Reading the interface of a minibinder against a Jannaschia aquimarina toxin

The target is a toxin from Jannaschia aquimarina, or possibly one domain of it: MGERWTLTQRAEGDLADIWRFGVRKWSIEQADRYQDAILDVLDMLGRHPGIAPRRDHLLPGLRAFPHASHVIFYRATDPDRGGIEILRIGHGRQDWSALIR

The starting binder has this sequence: MLSREERVELARRAIRTYIDFNLSMGDPPDEIFDLLAEFFVADPESFRGYLEELAAAGGEEEQQRLIDRVIEALAQVLVSEGRPDFEVIVRAFQ

The two are predicted to dock like this:
Amino acid sequence: MGERWTLTQRAEGDLADIWRFGVRKWSIEQADRYQDAILDVLDMLGRHPGIAPRRDHLLPGLRAFPHASHVIFYRATDPDRGGIEILRIGHGRQDWSALIR
Amino acid sequence: MLSREERVELARRAIRTYIDFNLSMGDPPDEIFDLLAEFFVADPESFRGYLEELAAAGGEEEQQRLIDRVIEALAQVLVSEGRPDFEVIVRAFQ
Repeated sequence: MGERWTLTQRAEGDLADIWRFGVRKWSIEQADRYQDAILDVLDMLGRHPGIAPRRDHLLPGLRAFPHASHVIFYRATDPDRGGIEILRIGHGRQDWSALIR
Repeated sequence: MLSREERVELARRAIRTYIDFNLSMGDPPDEIFDLLAEFFVADPESFRGYLEELAAAGGEEEQQRLIDRVIEALAQVLVSEGRPDFEVIVRAFQ
């Protein structure tokens, strides 16, 4: 479940914000489905970290993967932690350089 | 249960989304195609040879027409390989 990926505190907040927006905009059921879909993407990225190119000009080791209206920012972790670390989950219309610093 | 045609359409949409995003980030098409071949295809080397034939057959075809051909070829391969994780993969690219 989480052994191939972890969330930073900022990414946890991003995911919670996305869920809350979905509840306000649509429904609890739709927000739950979208969150489950994001988690499935995180699982896939953990199994295939190299599917997204590196964005070293933004942050060393950074990778960005689009899903629906969001972009998942992650990097590989050391072997002891497994898989990837999810740094942020941003909206596609945001200024990504400011989002990831 | 999805038909083959429905699976190909889902795959086309997923691959287009991936390509369009990475083009928008400044990646050249050949690097994007290489990553897709490595991820989707059991024999990436043979698939790259096929891509070269597609580009040659198109002549002075614009980049977008080549991308459309690549999308179709990858979608057909992805469906034909019968991956057990197909739905997870294509939904991830949505």

All structures here are predicted, and the binding outcomes are computed from them, not measured.

What happens when the starting binder takes p.Asn22Ser and p.Leu35Trp? The pair is predicted to be harmful, so the start remains the current lead. In helix 1, Asn22 rests on target Pro53 and hydrogen-bonds to target Arg55, which the shorter serine only grazes. In helix 2, Trp35 spreads from target Pro53 across Gly50 to Ala52 and bonds to the Ile51 backbone. Binder Tyr18 loses its own bond there, so the tryptophan may be competing with it.

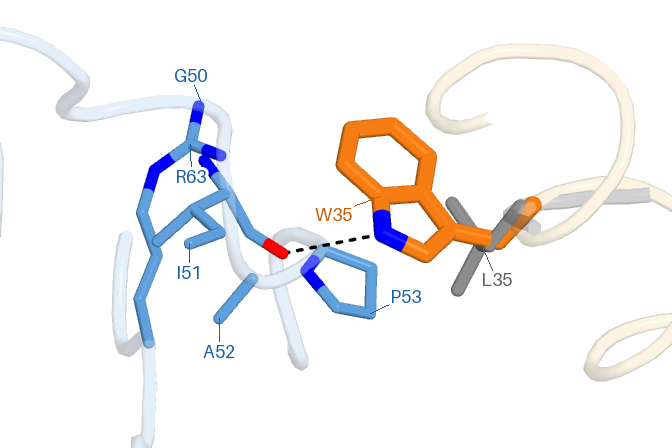
The p.Leu35Trp swap beside target Gly50 to Pro53, with the old binder overlaid on the new pose, the old side chain gray, the new one orange and target residues blue. In every panel, a dashed line is a polar contact in that particular model; the text goes by what most predictions agree on, which may be fewer bonds.

How do the larger rings of p.Phe21Trp and p.Leu35Phe fare? This mutant is expected to be a much weaker binder. In the current lead, Phe21 nestles among target Ala64, Pro66, Val71 and Trp96, and Leu35 meets target Pro53. Crowding is plausible, but the mutant cannot be placed reliably enough to tell.

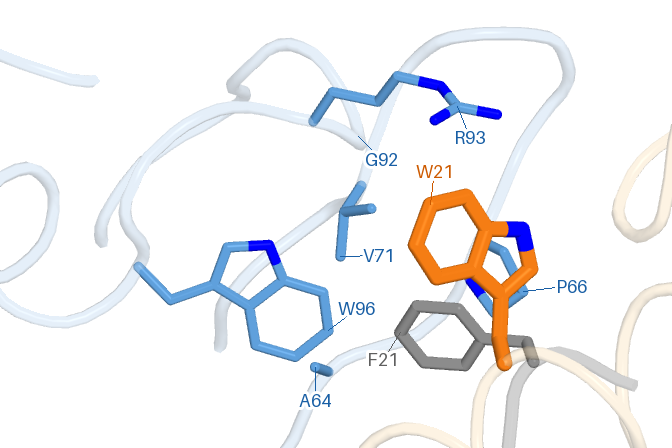
The p.Phe21Trp swap among target Ala64, Pro66, Val71 and Trp96.

What do p.Arg91Asp and p.Phe93Arg do in helix 5? They are predicted to be very harmful, and the binding position becomes uncertain. Binder Arg91 only brushes target His67, whereas Phe93 lies against target Phe65. Trading that ring for a charge may cost hydrophobic packing, though the charge reversal could also contribute.

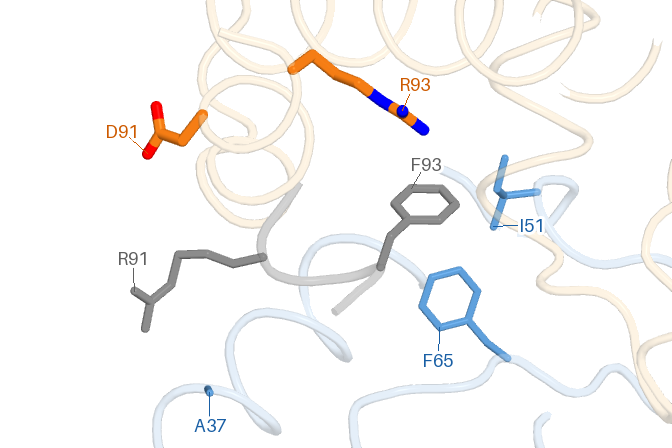
The p.Phe93Arg and p.Arg91Asp swaps, overlaid on the earlier pose, with target Ala37, Ile51 and Phe65.

And p.Asn22Asp with p.Val88Leu? A much weaker binder is expected, with no dependable model of the complex. Aspartate lacks the amide that Asn22 presents to target Pro53 and Arg55, and leucine adds bulk where Val88 meets target Met44. Either could be responsible.

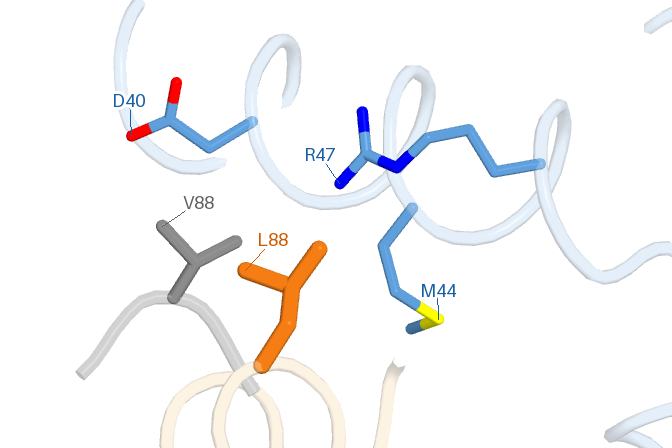
The p.Val88Leu swap near target Asp40, Met44 and Arg47.

What follows from changing two neighbours with p.Phe21Val and p.Asn22Glu? The prediction is that they are very harmful, and the new contacts are unresolved. Valine probably underfills the target's hydrophobic patch around Ala64 and Val71, while glutamate alters both length and charge beside target Arg55.

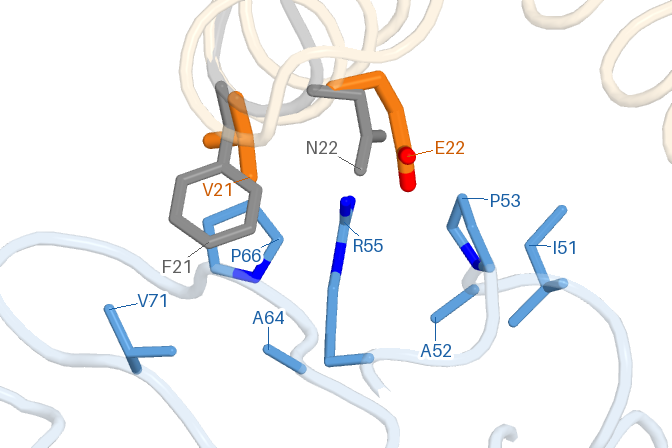
The p.Phe21Val and p.Asn22Glu swaps, overlaid on the earlier pose, with target Pro53, Arg55, Ala64, Pro66 and Val71.

How does the binder respond to p.Glu9Arg in helix 1 and p.Ala37Val in helix 2? These swaps are predicted to be helpful, and the mutant becomes the current lead. Neither position holds a steady target contact before or after, so the effect appears indirect. Binder Thr17 now reaches target Pro66, Tyr18 meets target Phe65, and Asp85 forms a salt bridge with target Arg47, while binder Ala92 and Phe93 leave Phe65.

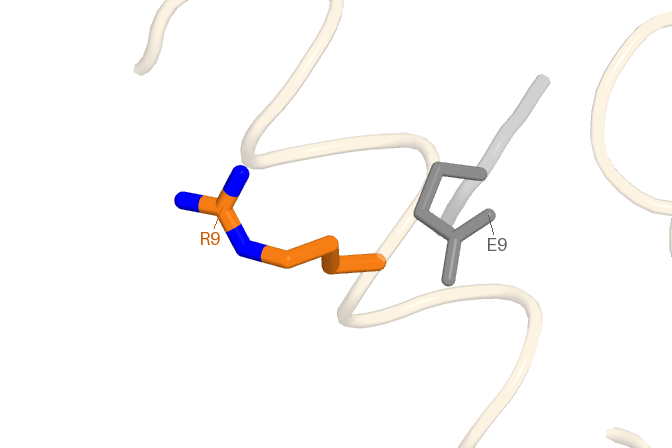
The p.Glu9Arg swap, with no target residue close enough to draw.

What about adding p.Phe40Tyr and p.Phe93Ala? The result is expected to be a much weaker binder, and it has no trustworthy placement. In the current lead, Phe40 of helix 2 touches target Ile51, and Phe93 lies on target His67 and Ala68. The added hydroxyl may suit a nonpolar contact poorly, and alanine cannot cover what a ring does.

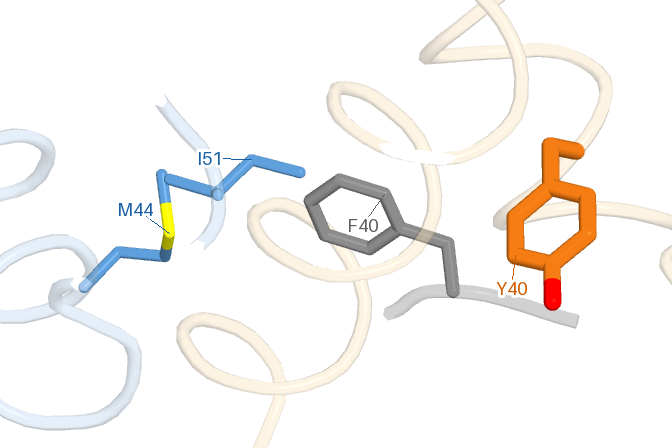
The p.Phe40Tyr swap, overlaid on the earlier pose, near target Met44 and Ile51.

Where do p.Asp27Gln and p.Ala92Trp take the design? Together they are predicted to be harmful. Asp27, in the loop after helix 1, pairs its charge with target Arg55, whereas neutral glutamine just leans on target Pro53. Trp92 meets target Val41 in place of Ala37 and loses the backbone hydrogen bond to target His67. The new packing apparently does not repay the lost polar links.

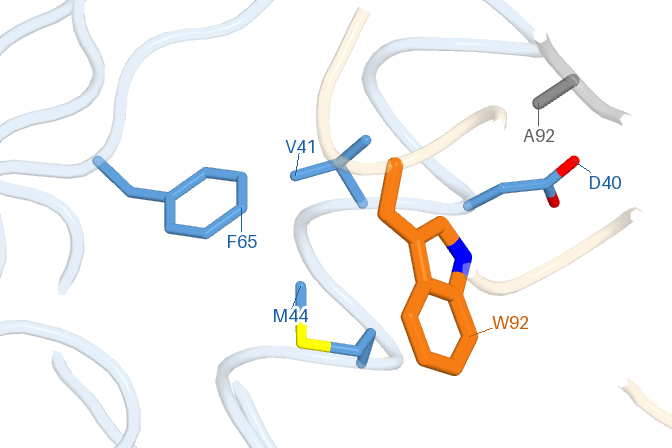
The p.Ala92Trp swap near target Asp40, Val41, Met44 and Phe65, with the old binder overlaid on the new pose.

What comes of p.Thr17Ile with p.Asp34Arg? This mutant is expected to be a much stronger binder and takes over as the current lead. Binder position 17 still sits against target Pro66, and a wholly nonpolar side chain plausibly suits the proline ring better. Position 34, in helix 2, has no steady target contact either way, but its charge reversal could act at a distance, so neither swap alone can be credited.

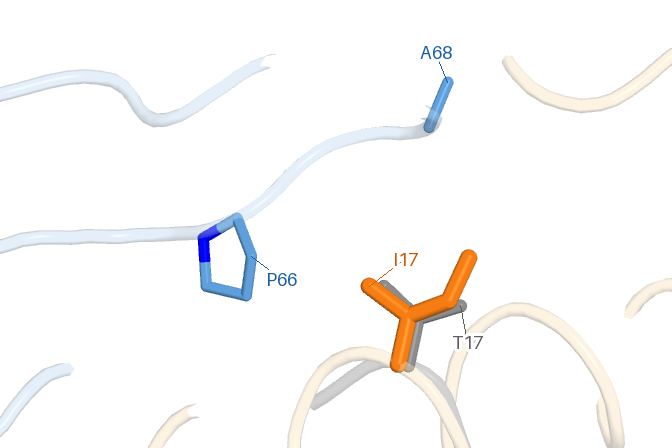
The p.Thr17Ile swap beside target Pro66 and Ala68.

How do two tyrosines, p.Phe21Tyr and p.Leu35Tyr, compare with the current lead? They are predicted to be harmful. Tyr21 keeps the contacts with target Ala64, Pro66 and Val71, and Tyr35 adds target Ile51 and Ala52 to Pro53. These contacts do not explain the decline, although burying a hydroxyl could carry a cost.

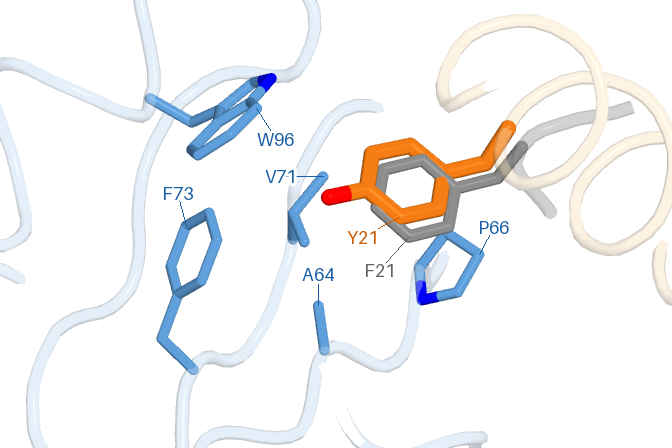
The p.Phe21Tyr swap among target Ala64, Pro66, Val71, Phe73 and Trp96.

What is the effect of p.Tyr18Trp with p.Asp27Gln? A far weaker binder is expected. Trp18 keeps target Phe65 and also covers Ile51, Ala52 and Pro66, but loses tyrosine's hydrogen bond to the Ile51 backbone. Gln27 again gives up the salt bridge to target Arg55. Despite some gains elsewhere, binder Ile17 and Phe93 lose their packing, suggesting that the larger ring disturbs the wider fit.

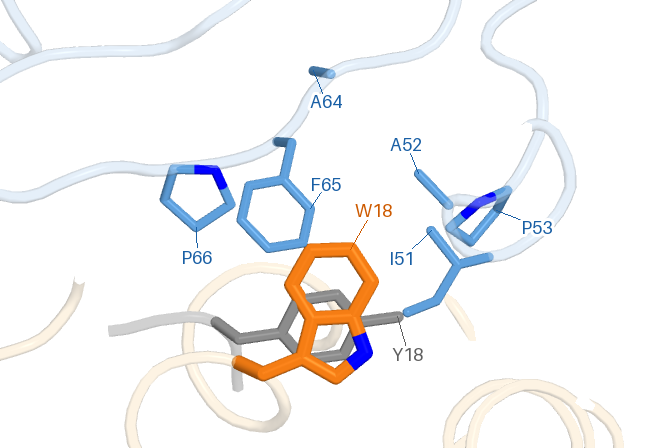
The p.Tyr18Trp swap with target Ile51 to Pro53 and Ala64 to Pro66.

What if p.Phe21Tyr is paired with p.Leu35Val? This combination is also predicted to be harmful. Tyr21 retains phenylalanine's partners, while the smaller Val35 trades target Pro53 for Ile51. The shared tyrosine is a suspect in both mutants, but it is never tested alone.

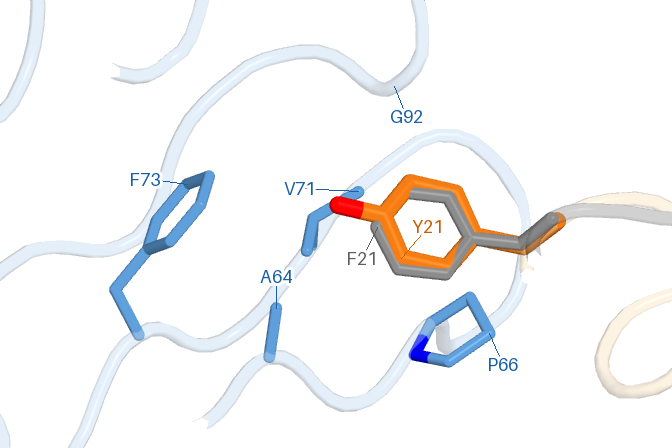
The p.Phe21Tyr swap with target Ala64, Pro66, Val71, Phe73 and Gly92.

How do p.Asn22Glu and p.Phe93Met turn out? The mutant is expected to be a much weaker binder. Glu22 stays on target Pro53 and replaces the hydrogen bond to target Arg55 with a salt bridge, while Met93 moves from target His67 and Ala68 to Phe65 and Pro66. Since binder Asp27 already pairs with that arginine, another acid may add little while being costly to strip of water. Losing the ring at 93 may also matter.

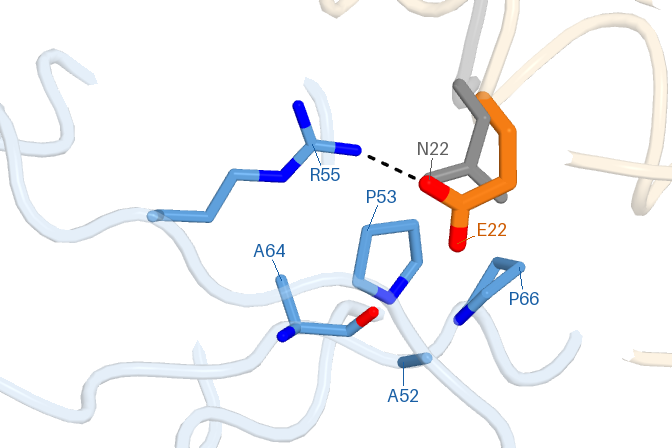
The p.Asn22Glu swap near target Ala52, Pro53 and Arg55.

What do the alanines of p.Ile17Ala and p.Asp85Ala change? They are predicted to be harmful. Ala17 scarcely reaches target Pro66. In helix 5, Asp85 lies against target Met44 and His48, hydrogen-bonds to that histidine and pairs with target Arg47. A methyl group can make neither polar link, and only faint contact remains.

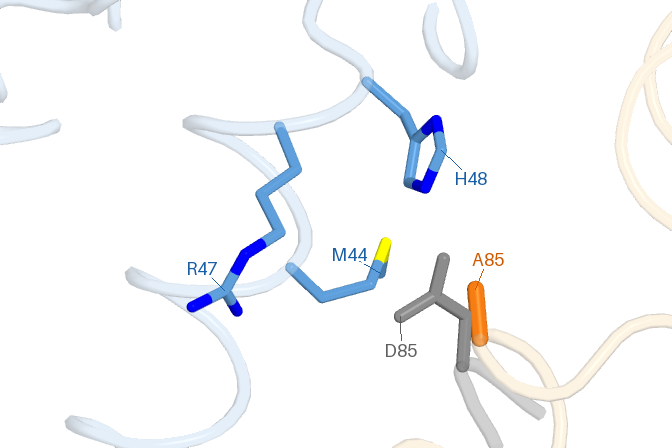
The p.Asp85Ala swap beside target Met44, Arg47 and His48.

How does helix 5 take p.Ile89Phe and p.Phe93Leu? A weaker binder is the expected result. Ile89 spans target Met44 and Phe65, but Phe89 keeps only the latter. Leu93 leaves target His67 and Ala68 for Phe65 and Pro66, and binder Ile17 loses that proline. Both swaps stay hydrophobic, so shape seems to matter here.

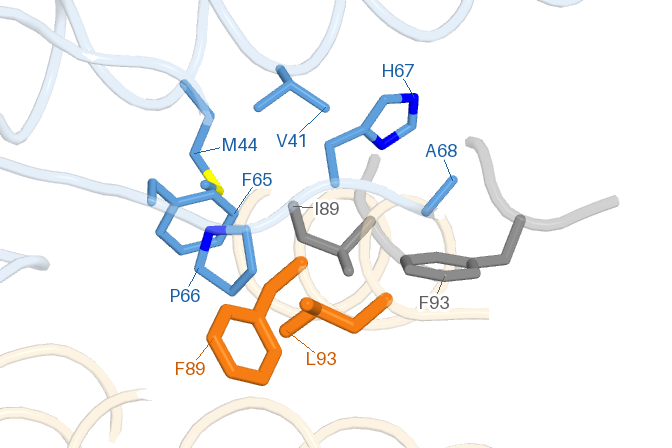
The p.Ile89Phe and p.Phe93Leu swaps with target Val41, Met44 and Phe65 to Ala68.

And p.Phe21His together with p.Leu35Ala? These are predicted to be very harmful, leaving no reliable bound arrangement. Histidine brings polarity to the nonpolar patch of target Ala64, Pro66 and Val71, and alanine probably falls short of target Pro53.

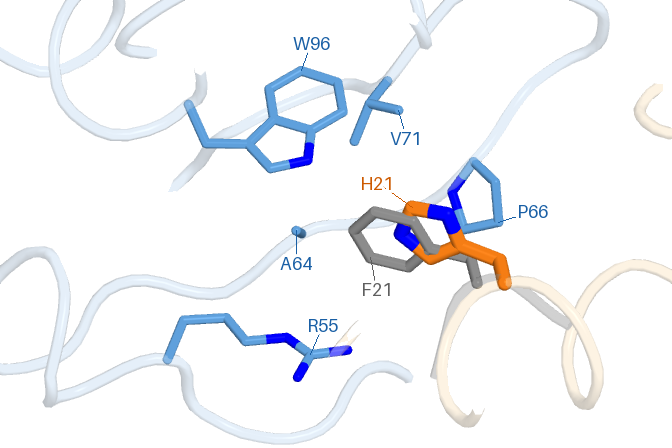
The p.Phe21His swap among target Arg55, Ala64, Pro66, Val71 and Trp96.

What results from p.Asp27Glu and p.Leu36Ala? This mutant is expected to be a far weaker binder. Glu27 keeps the salt bridge to target Arg55 and adds packing there and on Pro53, while Ala36 loses leucine's light touch on target Ile51. The binder shifts, taking Ile17 off target Pro66 and Tyr18 off target Phe65. Leu36 may help support the binder's fold from helix 2.

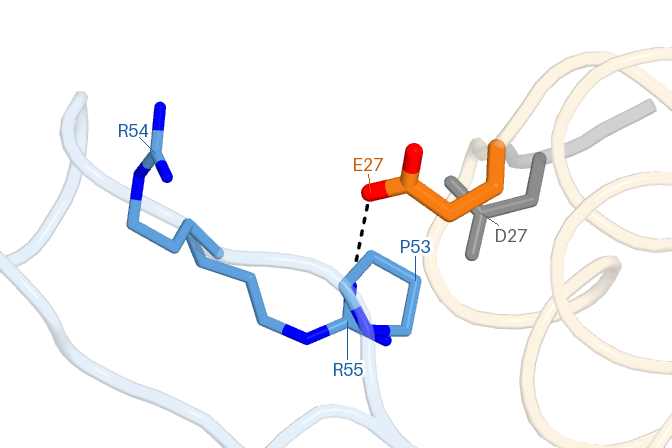
The p.Asp27Glu swap beside target Pro53, Arg54 and Arg55.

How do p.Ile17Trp and p.Met25Asp play out in helix 1? The pair is predicted to be very harmful. Trp17 still meets target Pro66, and Asp25 keeps methionine's contacts with target Arg55 and Trp96 while adding a salt bridge to the arginine. The contacts give no clear cause, though a charge may sit poorly against Trp96, or the new ring may be too bulky.

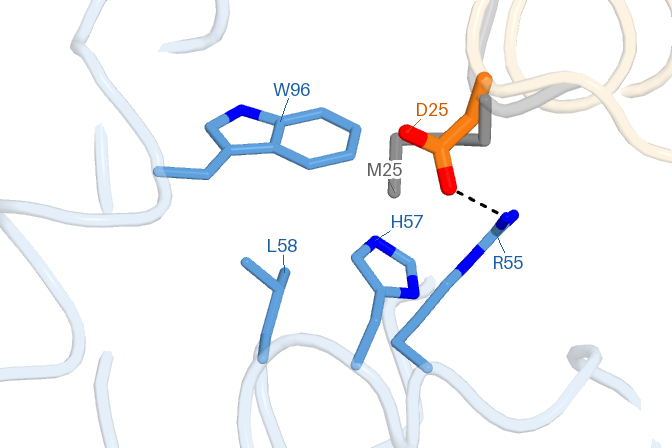
The p.Met25Asp swap near target Arg55, His57, Leu58 and Trp96.

What happens when p.Arg13Tyr accompanies p.Asp27Glu? A weaker binder is expected, and the current lead stands. Position 13, in helix 1, has no steady target contact with either residue. Glu27 holds the bridge to target Arg55 and reaches Pro53, but binder Asp85 slips off target Met44. The longer acid may alter the spacing, though its effect is not isolated.

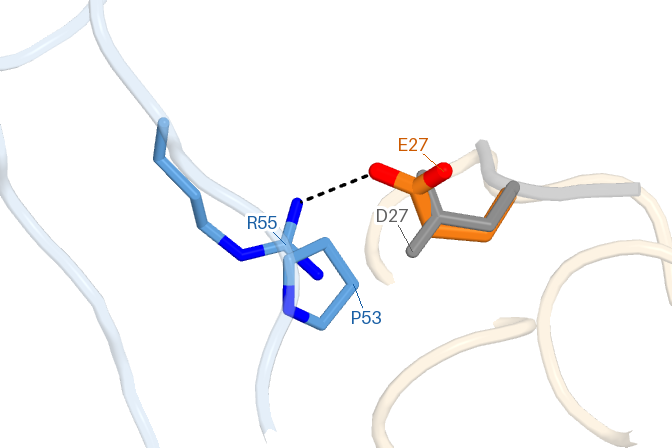
The p.Asp27Glu swap with target Pro53 and Arg55.

The best design overall carries p.Glu9Arg, p.Thr17Ile, p.Asp34Arg and p.Ala37Val, and is expected to be a much stronger binder than the start: MLSREERVRLARRAIRIYIDFNLSMGDPPDEIFRLLVEFFVADPESFRGYLEELAAAGGEEEQQRLIDRVIEALAQVLVSEGRPDFEVIVRAFQ

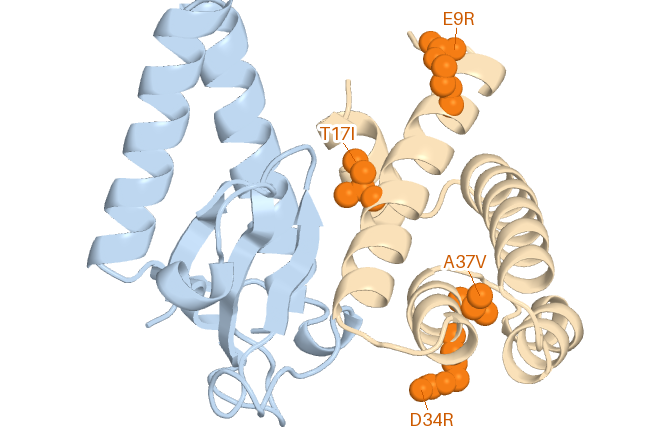
The final complex, with the target pale blue, the binder pale orange and the side chains that differ from the start as orange spheres.

The predictions favor closely fitted hydrophobic side chains along the target's Ala64 to Ala68 stretch: binder Ile17 on Pro66, Tyr18 on Phe65, Phe21 among Ala64, Pro66 and Val71, Ile89 between Met44 and Phe65, and Phe93 on His67 and Ala68. Binder Met25 covers target Arg55 and Trp96, Leu35 meets target Pro53, and binder Phe39 and Phe40 rest on target Ile51.

They also favor specific polar links: binder Tyr18 to the target's Ile51 backbone, neutral Asn22 and the short acid Asp27 to target Arg55, and Asp85 to target Arg47 and His48. Both helpful mutants replace an acid outside the interface with arginine, although always alongside another swap.

Because the swaps come in pairs, each warning is tentative. The predictions discourage replacing binder Phe21 or Phe93, putting acids at positions 22 or 25, neutralizing or lengthening Asp27, trimming interface residues to alanine and introducing tryptophan at the interface. Extra contacts, even salt bridges, do not by themselves bring stronger predicted binding.